Q: The target is a BadM/Rrf2 family transcriptional regulator from Actinomycetes: MHITARTDYALRAVLALAAADPATVTASALAAGEGMPLSFLKTILGELRGADLIVTQRGPERGYRLTRPATDISVGEVIRTVDGSLTDIRGEPAANASYEGTATHLRQVWMAADTAVQNIVDQVTLADVVTGNLPPHVRDLTG

The starting antibody Fv, numbered sequentially along each chain, is: VH: QVQLQESGAEVMKPGASVKISCKATGYDFTKYTMEWMKQRPGGGLEYIGEIFPFFGKGYYNEKFKGKATFTADTSSNTAYMQLSSLTSEDSAVYYCARGKRLLDYWGQGTTLTVSS VL: DIELTQSPATLSVTPGDSVSLSCRASQSVLEGLHWYQQKSHEPPRLLIKYADRLESGIPSRFSGSGSGTDFTLSINSVETEDFGMYFCGQGLSDTITFGGGTKLEIK

Predicted starting complex, target first:
Amino acid sequence: MHITARTDYALRAVLALAAADPATVTASALAAGEGMPLSFLKTILGELRGADLIVTQRGPERGYRLTRPATDISVGEVIRTVDGSLTDIRGEPAANASYEGTATHLRQVWMAADTAVQNIVDQVTLADVVTGNLPPHVRDLTG
Amino acid sequence: QVQLQESGAEVMKPGASVKISCKATGYDFTKYTMEWMKQRPGGGLEYIGEIFPFFGKGYYNEKFKGKATFTADTSSNTAYMQLSSLTSEDSAVYYCARGKRLLDYWGQGTTLTVSS
Amino acid sequence: DIELTQSPATLSVTPGDSVSLSCRASQSVLEGLHWYQQKSHEPPRLLIKYADRLESGIPSRFSGSGSGTDFTLSINSVETEDFGMYFCGQGLSDTITFGGGTKLEIK
């Protein structure tokens, strides 16, 4: 599993928005506060907005905010929005891997690994991360 | 269409054990936690605990540790709760419901009566 | 555990009245507070999710408000089918907790 810079920044951006809610945060404030390049962040914010995870707000409280409660948005949803898959095999999803001979069952191994990762990240909400109240089965894996 | 179907009403003697089932249809059973609740007559809802079928481990409200045991059978999409060492205080309606953060679908309830 | 305190315990009204039910949390649950309706001999059903979002199929006379620790369920022009128990619940912490309930009954 490999977390790209793009996925890392997207998660950090939405977590900052979750922590600030109901206040909005500008792209400049996000970039400064998280130490990320503004132009790269704006590209990421565009994708998150296109996927309806964030919205711009106009007027005196101009900036970005989440479209749904932080308790309703999973880490997995954010990852899929910006990267699609975490368990790529030579640039392809694990489900598309093809093996012959003694390696013929390796595809199933990669698909099982991908399923386990999705079952972790889909059970963790942005609120869980902001509050530190991670699910018990996630805590057990790190204990 | 999501549906949770619980097993039928039970009448048990003190000291016995009972196993209540909750069969899930209409969704991927391994993607959601299953929560269990107790409701005594005229009383509020009380959380017993949960199981995440993918991992198969139960997590319990402190009040119910040693009383309730959860299992899940992913081949039949069925969650189970076993209640042990029954007393009259265990007489209640028991519900299964899907999802910890938002209980969006509930079983119909299983009435348990414990009497001598 | 996050304690939820509902008030009033009982609310006696005539059909057509408008009412408000209160739920107070012992600590912030953000917007992770939900309202459930339970009629006689039925399981609870989800009514309002995330404090103020109406569940699909629920009449628009129901509404919710609040965040953090103080939450309100409002019923505009109560109908006879609305009588029953109302619970608030939260699942932000490890232990799901519910309020003690408000019984909505005919005057």

A: All structures and binding changes here are computational predictions, not measurements.

Q: Is the first round's variant, heavy-chain K31R+T33R + light-chain E31Q, predicted to bind more poorly or more strongly than the start?

A: More strongly, so it becomes the template. Heavy-chain Arg31 keeps lysine's hydrogen bonds and adds a salt bridge to target Asp122, while Arg33 hydrogen-bonds to target Gln123, which threonine only grazed. Light-chain Gln31 still rests against target Pro69 but removes a negative charge near Asp21. Any of the three may contribute.

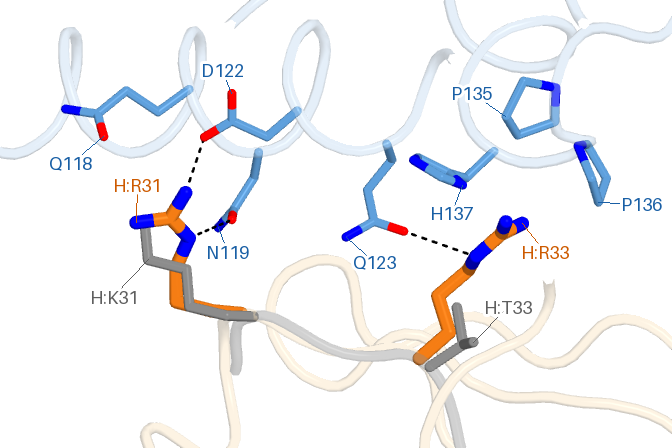
Heavy-chain K31R+T33R near target Asn119, Asp122 and Gln123, with old side chains gray, new ones orange and target residues blue. The close-ups each come from a single predicted structure, whose polar contacts are dashed; the text goes by what most predictions agree on, which may be fewer bonds.

Q: Does heavy-chain F52L + light-chain Y50E favour or disfavour predicted binding?

A: It strongly disfavours it, and no reliable pose emerges. Heavy-chain Phe52 lay against target Asn119, Gln123 and His137, which leucine may cover less well. Light-chain Tyr50 hydrogen-bonded to target Asp72, which glutamate would probably repel.

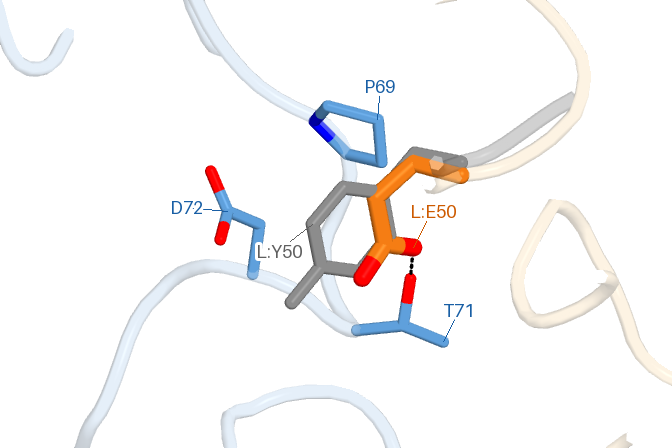
Light-chain Y50E near target Pro69, Thr71 and Asp72.

Q: How does heavy-chain F54M + light-chain D94Y rank against the template?

A: Far below in predicted binding, with its placement uncertain. It gives up the heavy-chain ring against target Thr115, Ala116 and Asn119, and the light-chain charge paired with target Arg139.

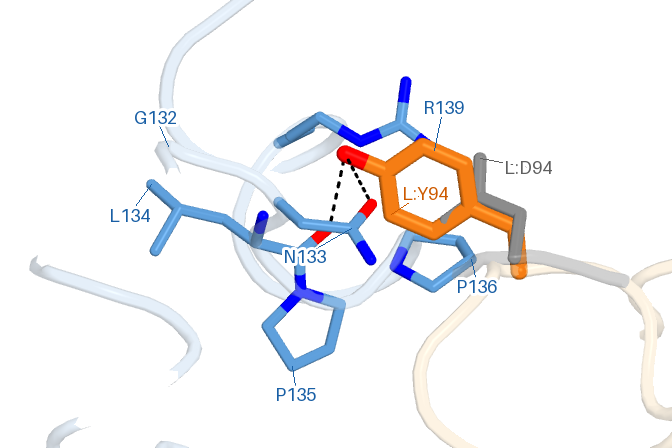
Light-chain D94Y near target Pro136 and Arg139.

Q: True or false: heavy-chain F55L+Y59L is expected to cost binding.

A: True, a great deal, and the new contacts cannot be placed. Phe55 met target Asn119, His137 and Leu141, while Tyr59 covered target Pro136, His137 and Asp140. Leucines offer less surface and cannot replace tyrosine's hydrogen bond to Asp140.

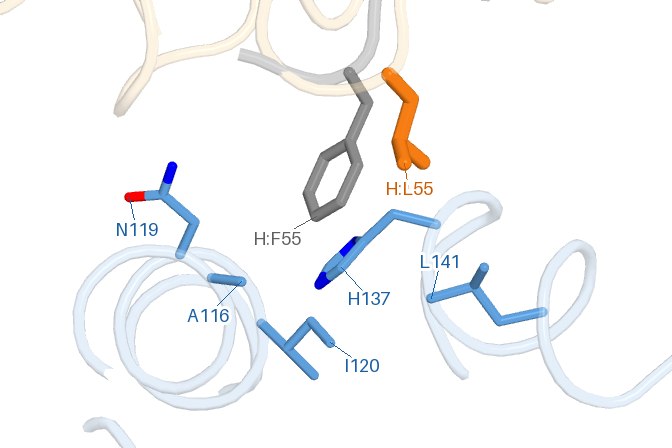
Heavy-chain F55L near target Asn119, His137 and Leu141.

Q: Is heavy-chain E50T + light-chain Y50P a predicted improvement or regression?

A: A large regression. Heavy-chain position 50 makes little contact either way. Light-chain Pro50 keeps target Pro69 but loses Thr71 and Asp72. The binder also shifts, breaking heavy-chain Arg31's hydrogen bonds.

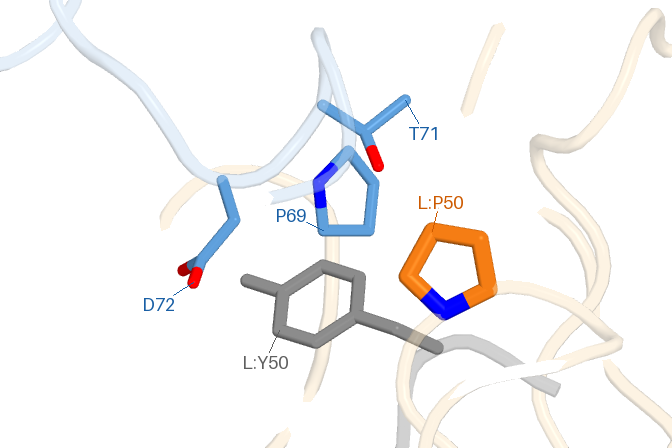
Light-chain Y50P near target Pro69, Thr71 and Asp72.

Q: Is light-chain Y50H+L92F predicted to bind more poorly than the template?

A: No, more strongly, and both changes carry forward. His50 keeps tyrosine's packing and hydrogen-bonds to target Thr71 as well as Asp72, plausibly because its ring offers two polar nitrogens. Phe92 settles against target Thr131 and Asn133, whereas leucine made only glancing contacts. Heavy-chain Arg101 also gains a hydrogen bond to target Asn133's backbone.

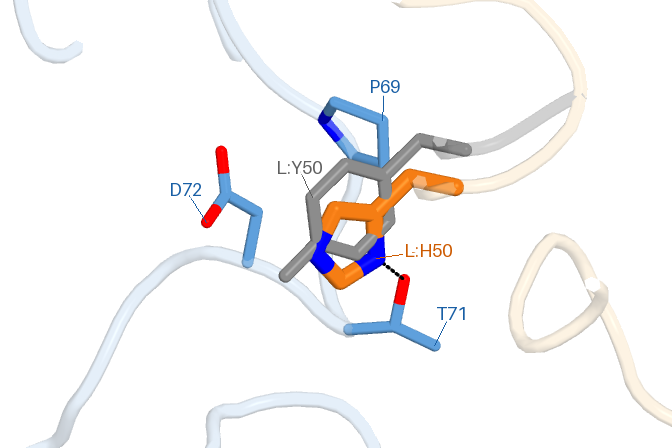
Light-chain Y50H near target Pro69, Thr71 and Asp72.

Q: Does heavy-chain R31F+Y59R favour or disfavour modelled binding?

A: It disfavours it heavily. Phe31 lies against target Thr115 and Asn119 but forfeits the Asp122 salt bridge. Arg59 loses tyrosine's hold on target His137 and Asp140 and brings positive charge near Arg139, probably causing repulsion.

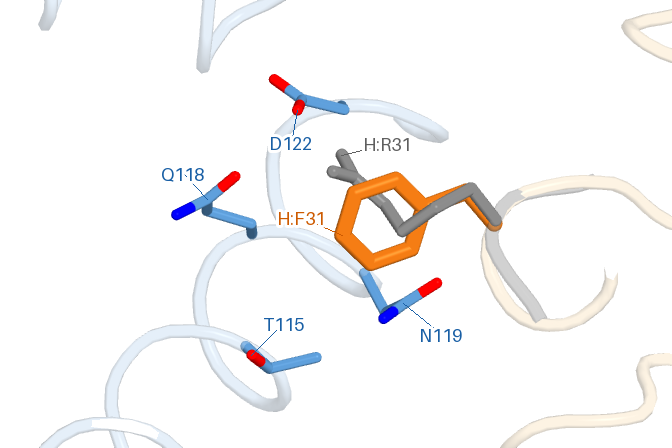
Heavy-chain R31F near target Thr115, Asn119 and Asp122.

Q: Where does heavy-chain T30S+R31Q+F55W rank in predicted binding?

A: Below the template. Ser30 and Gln31 each lose a hydrogen bond to target Asn119, and neutral glutamine cannot form the Asp122 salt bridge. The larger Trp55 adds contact with target Ile120 and Leu141, but the combination still falls short.

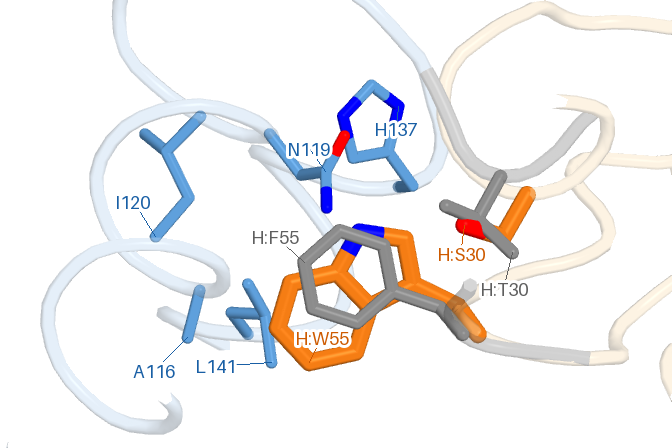
Heavy-chain T30S+F55W near target Asn119, Ile120 and Leu141.

Q: True or false: heavy-chain R101Y + light-chain H50K would cost predicted binding.

A: True, severely, and no dependable pose results. Tyrosine cannot reproduce heavy-chain Arg101's salt bridge with target Asp128. Flexible lysine may also fit target Thr71 and Asp72 less well than light-chain His50 does.

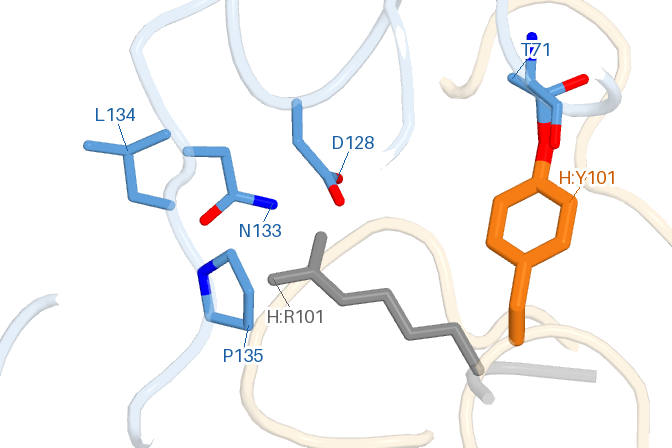
Heavy-chain R101Y near target Asp128 and Asn133.

Q: Is heavy-chain K57H + light-chain G32E an improvement or a regression?

A: A large predicted regression, with the geometry unresolved. Mostly neutral histidine likely sacrifices heavy-chain Lys57's salt bridge to target Asp140. Light-chain Gly32 just brushed target Thr71, and glutamate might crowd that spot.

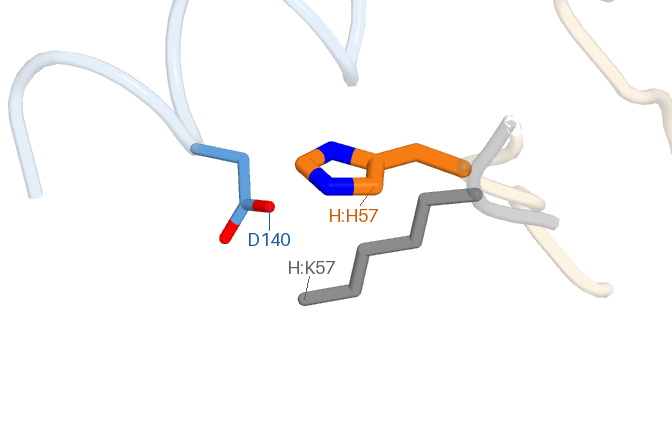
Heavy-chain K57H, overlaid on the template's pose, near target Asp140.

Q: Should heavy-chain R31H+K100Y be expected to bind more poorly than the template?

A: Yes. His31 hydrogen-bonds to target Asp122 in place of a salt bridge. Tyr100 keeps lysine's contact with target Gln123 and adds Pro135 and a hydrogen bond to Asp128. Other hydrogen bonds come and go, so the contacts give no clear explanation, though losing two positive charges near acidic residues may matter.

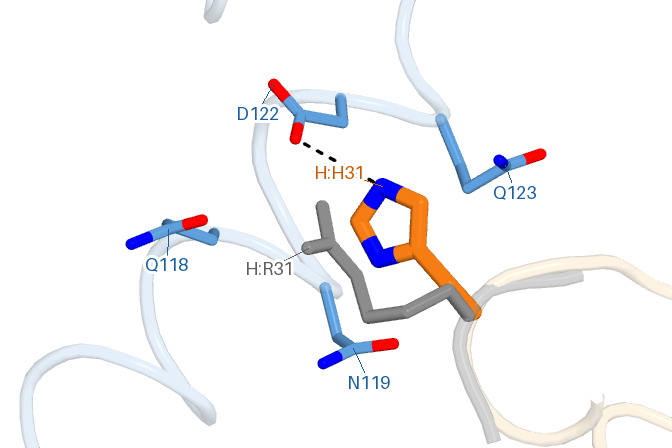
Heavy-chain R31H near target Asn119 and Asp122.

Q: Does light-chain F92H+D94L favour or disfavour computed binding?

A: It disfavours it. His92 stays against target Thr131 and hydrogen-bonds to Asn133, but Leu94 merely touches target Arg139, where aspartate formed a salt bridge. Heavy-chain Thr30, Arg33 and Tyr59 lose hydrogen bonds too.

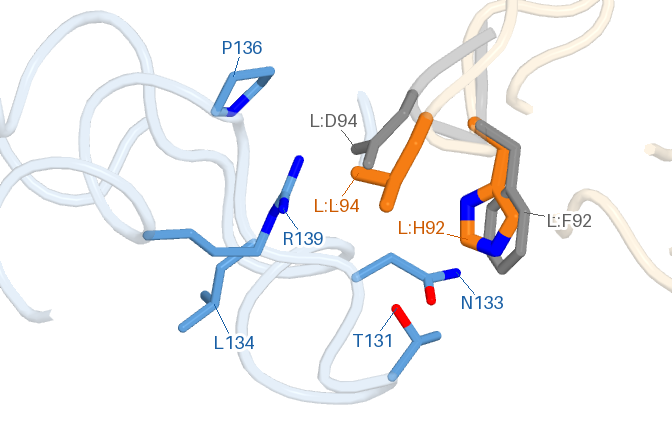
Light-chain F92H+D94L near target Thr131, Asn133 and Arg139.

Q: How should heavy-chain F54L + light-chain D94E be ranked?

A: Far below the template in predicted binding. Light-chain Glu94 preserves aspartate's contacts, while heavy-chain Leu54 keeps target Asn119 but loses Thr115 and Ala116. That suggests the missing ring matters, although neither change is tested alone.

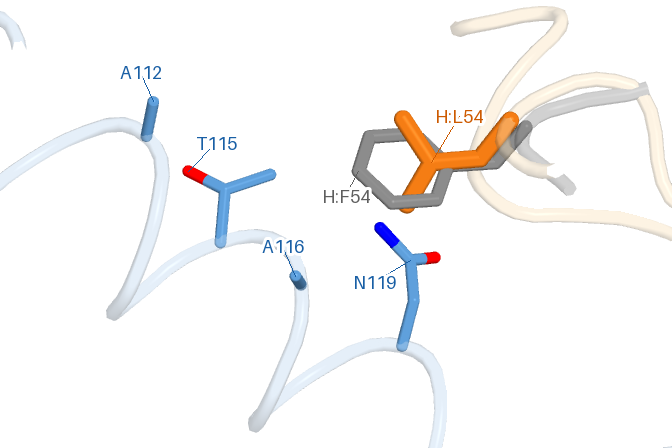
Heavy-chain F54L near target Thr115, Ala116 and Asn119.

Q: True or false: heavy-chain Y59L + light-chain Q31R+R53F would cost modelled binding.

A: True, by a wide margin. Heavy-chain Leu59 no longer reaches target Asp140, and heavy-chain Phe55 loses its packing. Light-chain Arg31 keeps target Pro69. Light-chain Phe53 removes a like charge near target Arg68, but also the salt bridge to Asp72.

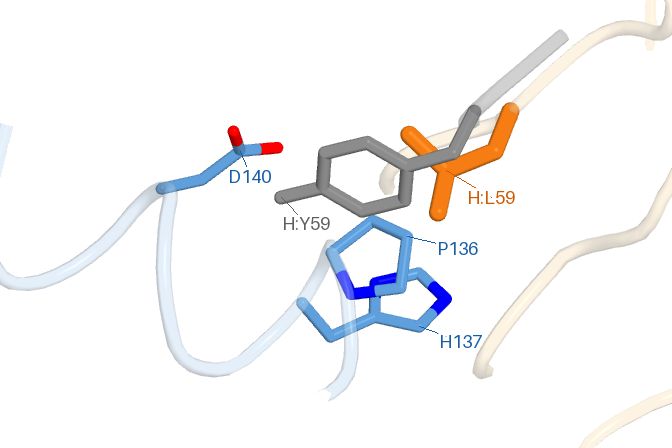
Heavy-chain Y59L near target Pro136, His137 and Asp140.

Q: Is heavy-chain F54W + light-chain S93N a predicted improvement or regression?

A: An improvement, and it becomes the template. Heavy-chain Trp54 keeps a ring against target Ala116 and Asn119 but leaves Thr115. Light-chain Asn93 skims target Asn133, where serine had no stable contact. Heavy-chain Arg31 gains packing against target Gln118, but these small shifts do not clearly explain the gain.

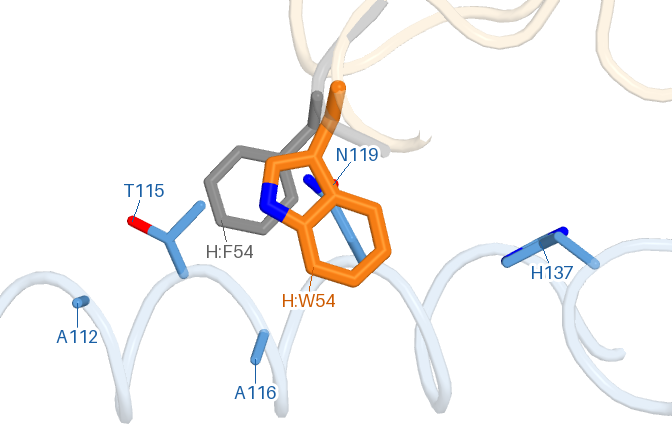
Heavy-chain F54W near target Thr115, Ala116 and Asn119.

Q: Is heavy-chain R31Q+R101D predicted to bind more poorly than that template?

A: Yes, so the template stays. Gln31 retains only its backbone hydrogen bond to target Gln123, and Asp101 loses arginine's links to target Asp128 and Asn133. Both sites seem to prefer a positive charge facing the target's aspartates.

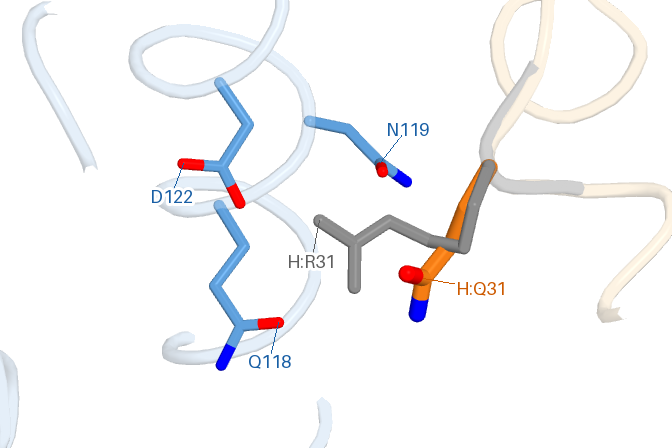
Heavy-chain R31Q near target Gln118, Asn119 and Asp122.

Q: Which design is best overall?

A: The one carrying heavy-chain K31R+T33R+F54W + light-chain E31Q+Y50H+L92F+S93N. Its interface is confidently modelled, and it is predicted to bind far better than the start: VH: QVQLQESGAEVMKPGASVKISCKATGYDFTRYRMEWMKQRPGGGLEYIGEIFPWFGKGYYNEKFKGKATFTADTSSNTAYMQLSSLTSEDSAVYYCARGKRLLDYWGQGTTLTVSS VL: DIELTQSPATLSVTPGDSVSLSCRASQSVLQGLHWYQQKSHEPPRLLIKHADRLESGIPSRFSGSGSGTDFTLSINSVETEDFGMYFCGQGFNDTITFGGGTKLEIK

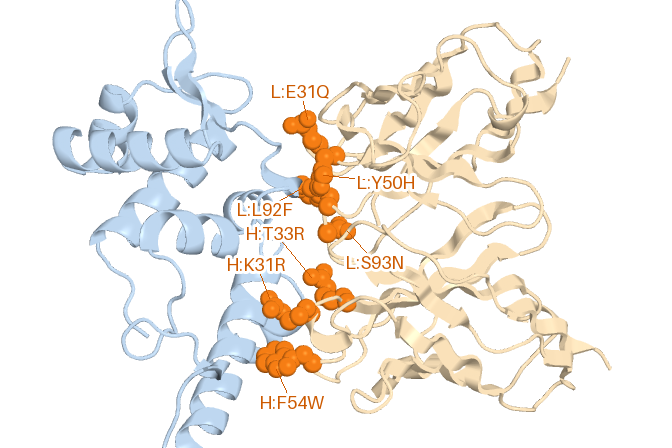
The final complex, with the target pale blue, the binder pale orange and changed side chains as orange spheres.

Q: What does this target want from a binder?

A: The predictions favour complementary charges: heavy-chain Arg31, Lys57 and Arg101 facing target Asp122, Asp140 and Asp128, and light-chain Arg53 and Asp94 facing target Asp72 and Arg139. They favour aromatic rings at heavy-chain 52, 54, 55 and 59, against the target helices bearing Asn119 and His137, and at light-chain 92, against target Thr131. Heavy-chain Arg33 and light-chain His50 supply hydrogen bonds, and light-chain 31 is neutral near target Asp21.

They argue against trading those heavy-chain rings for leucine or methionine, removing salt bridges, placing like charges together, or putting glutamate, proline or lysine at light-chain 50. Every round combines changes, so each single-position preference remains an inference.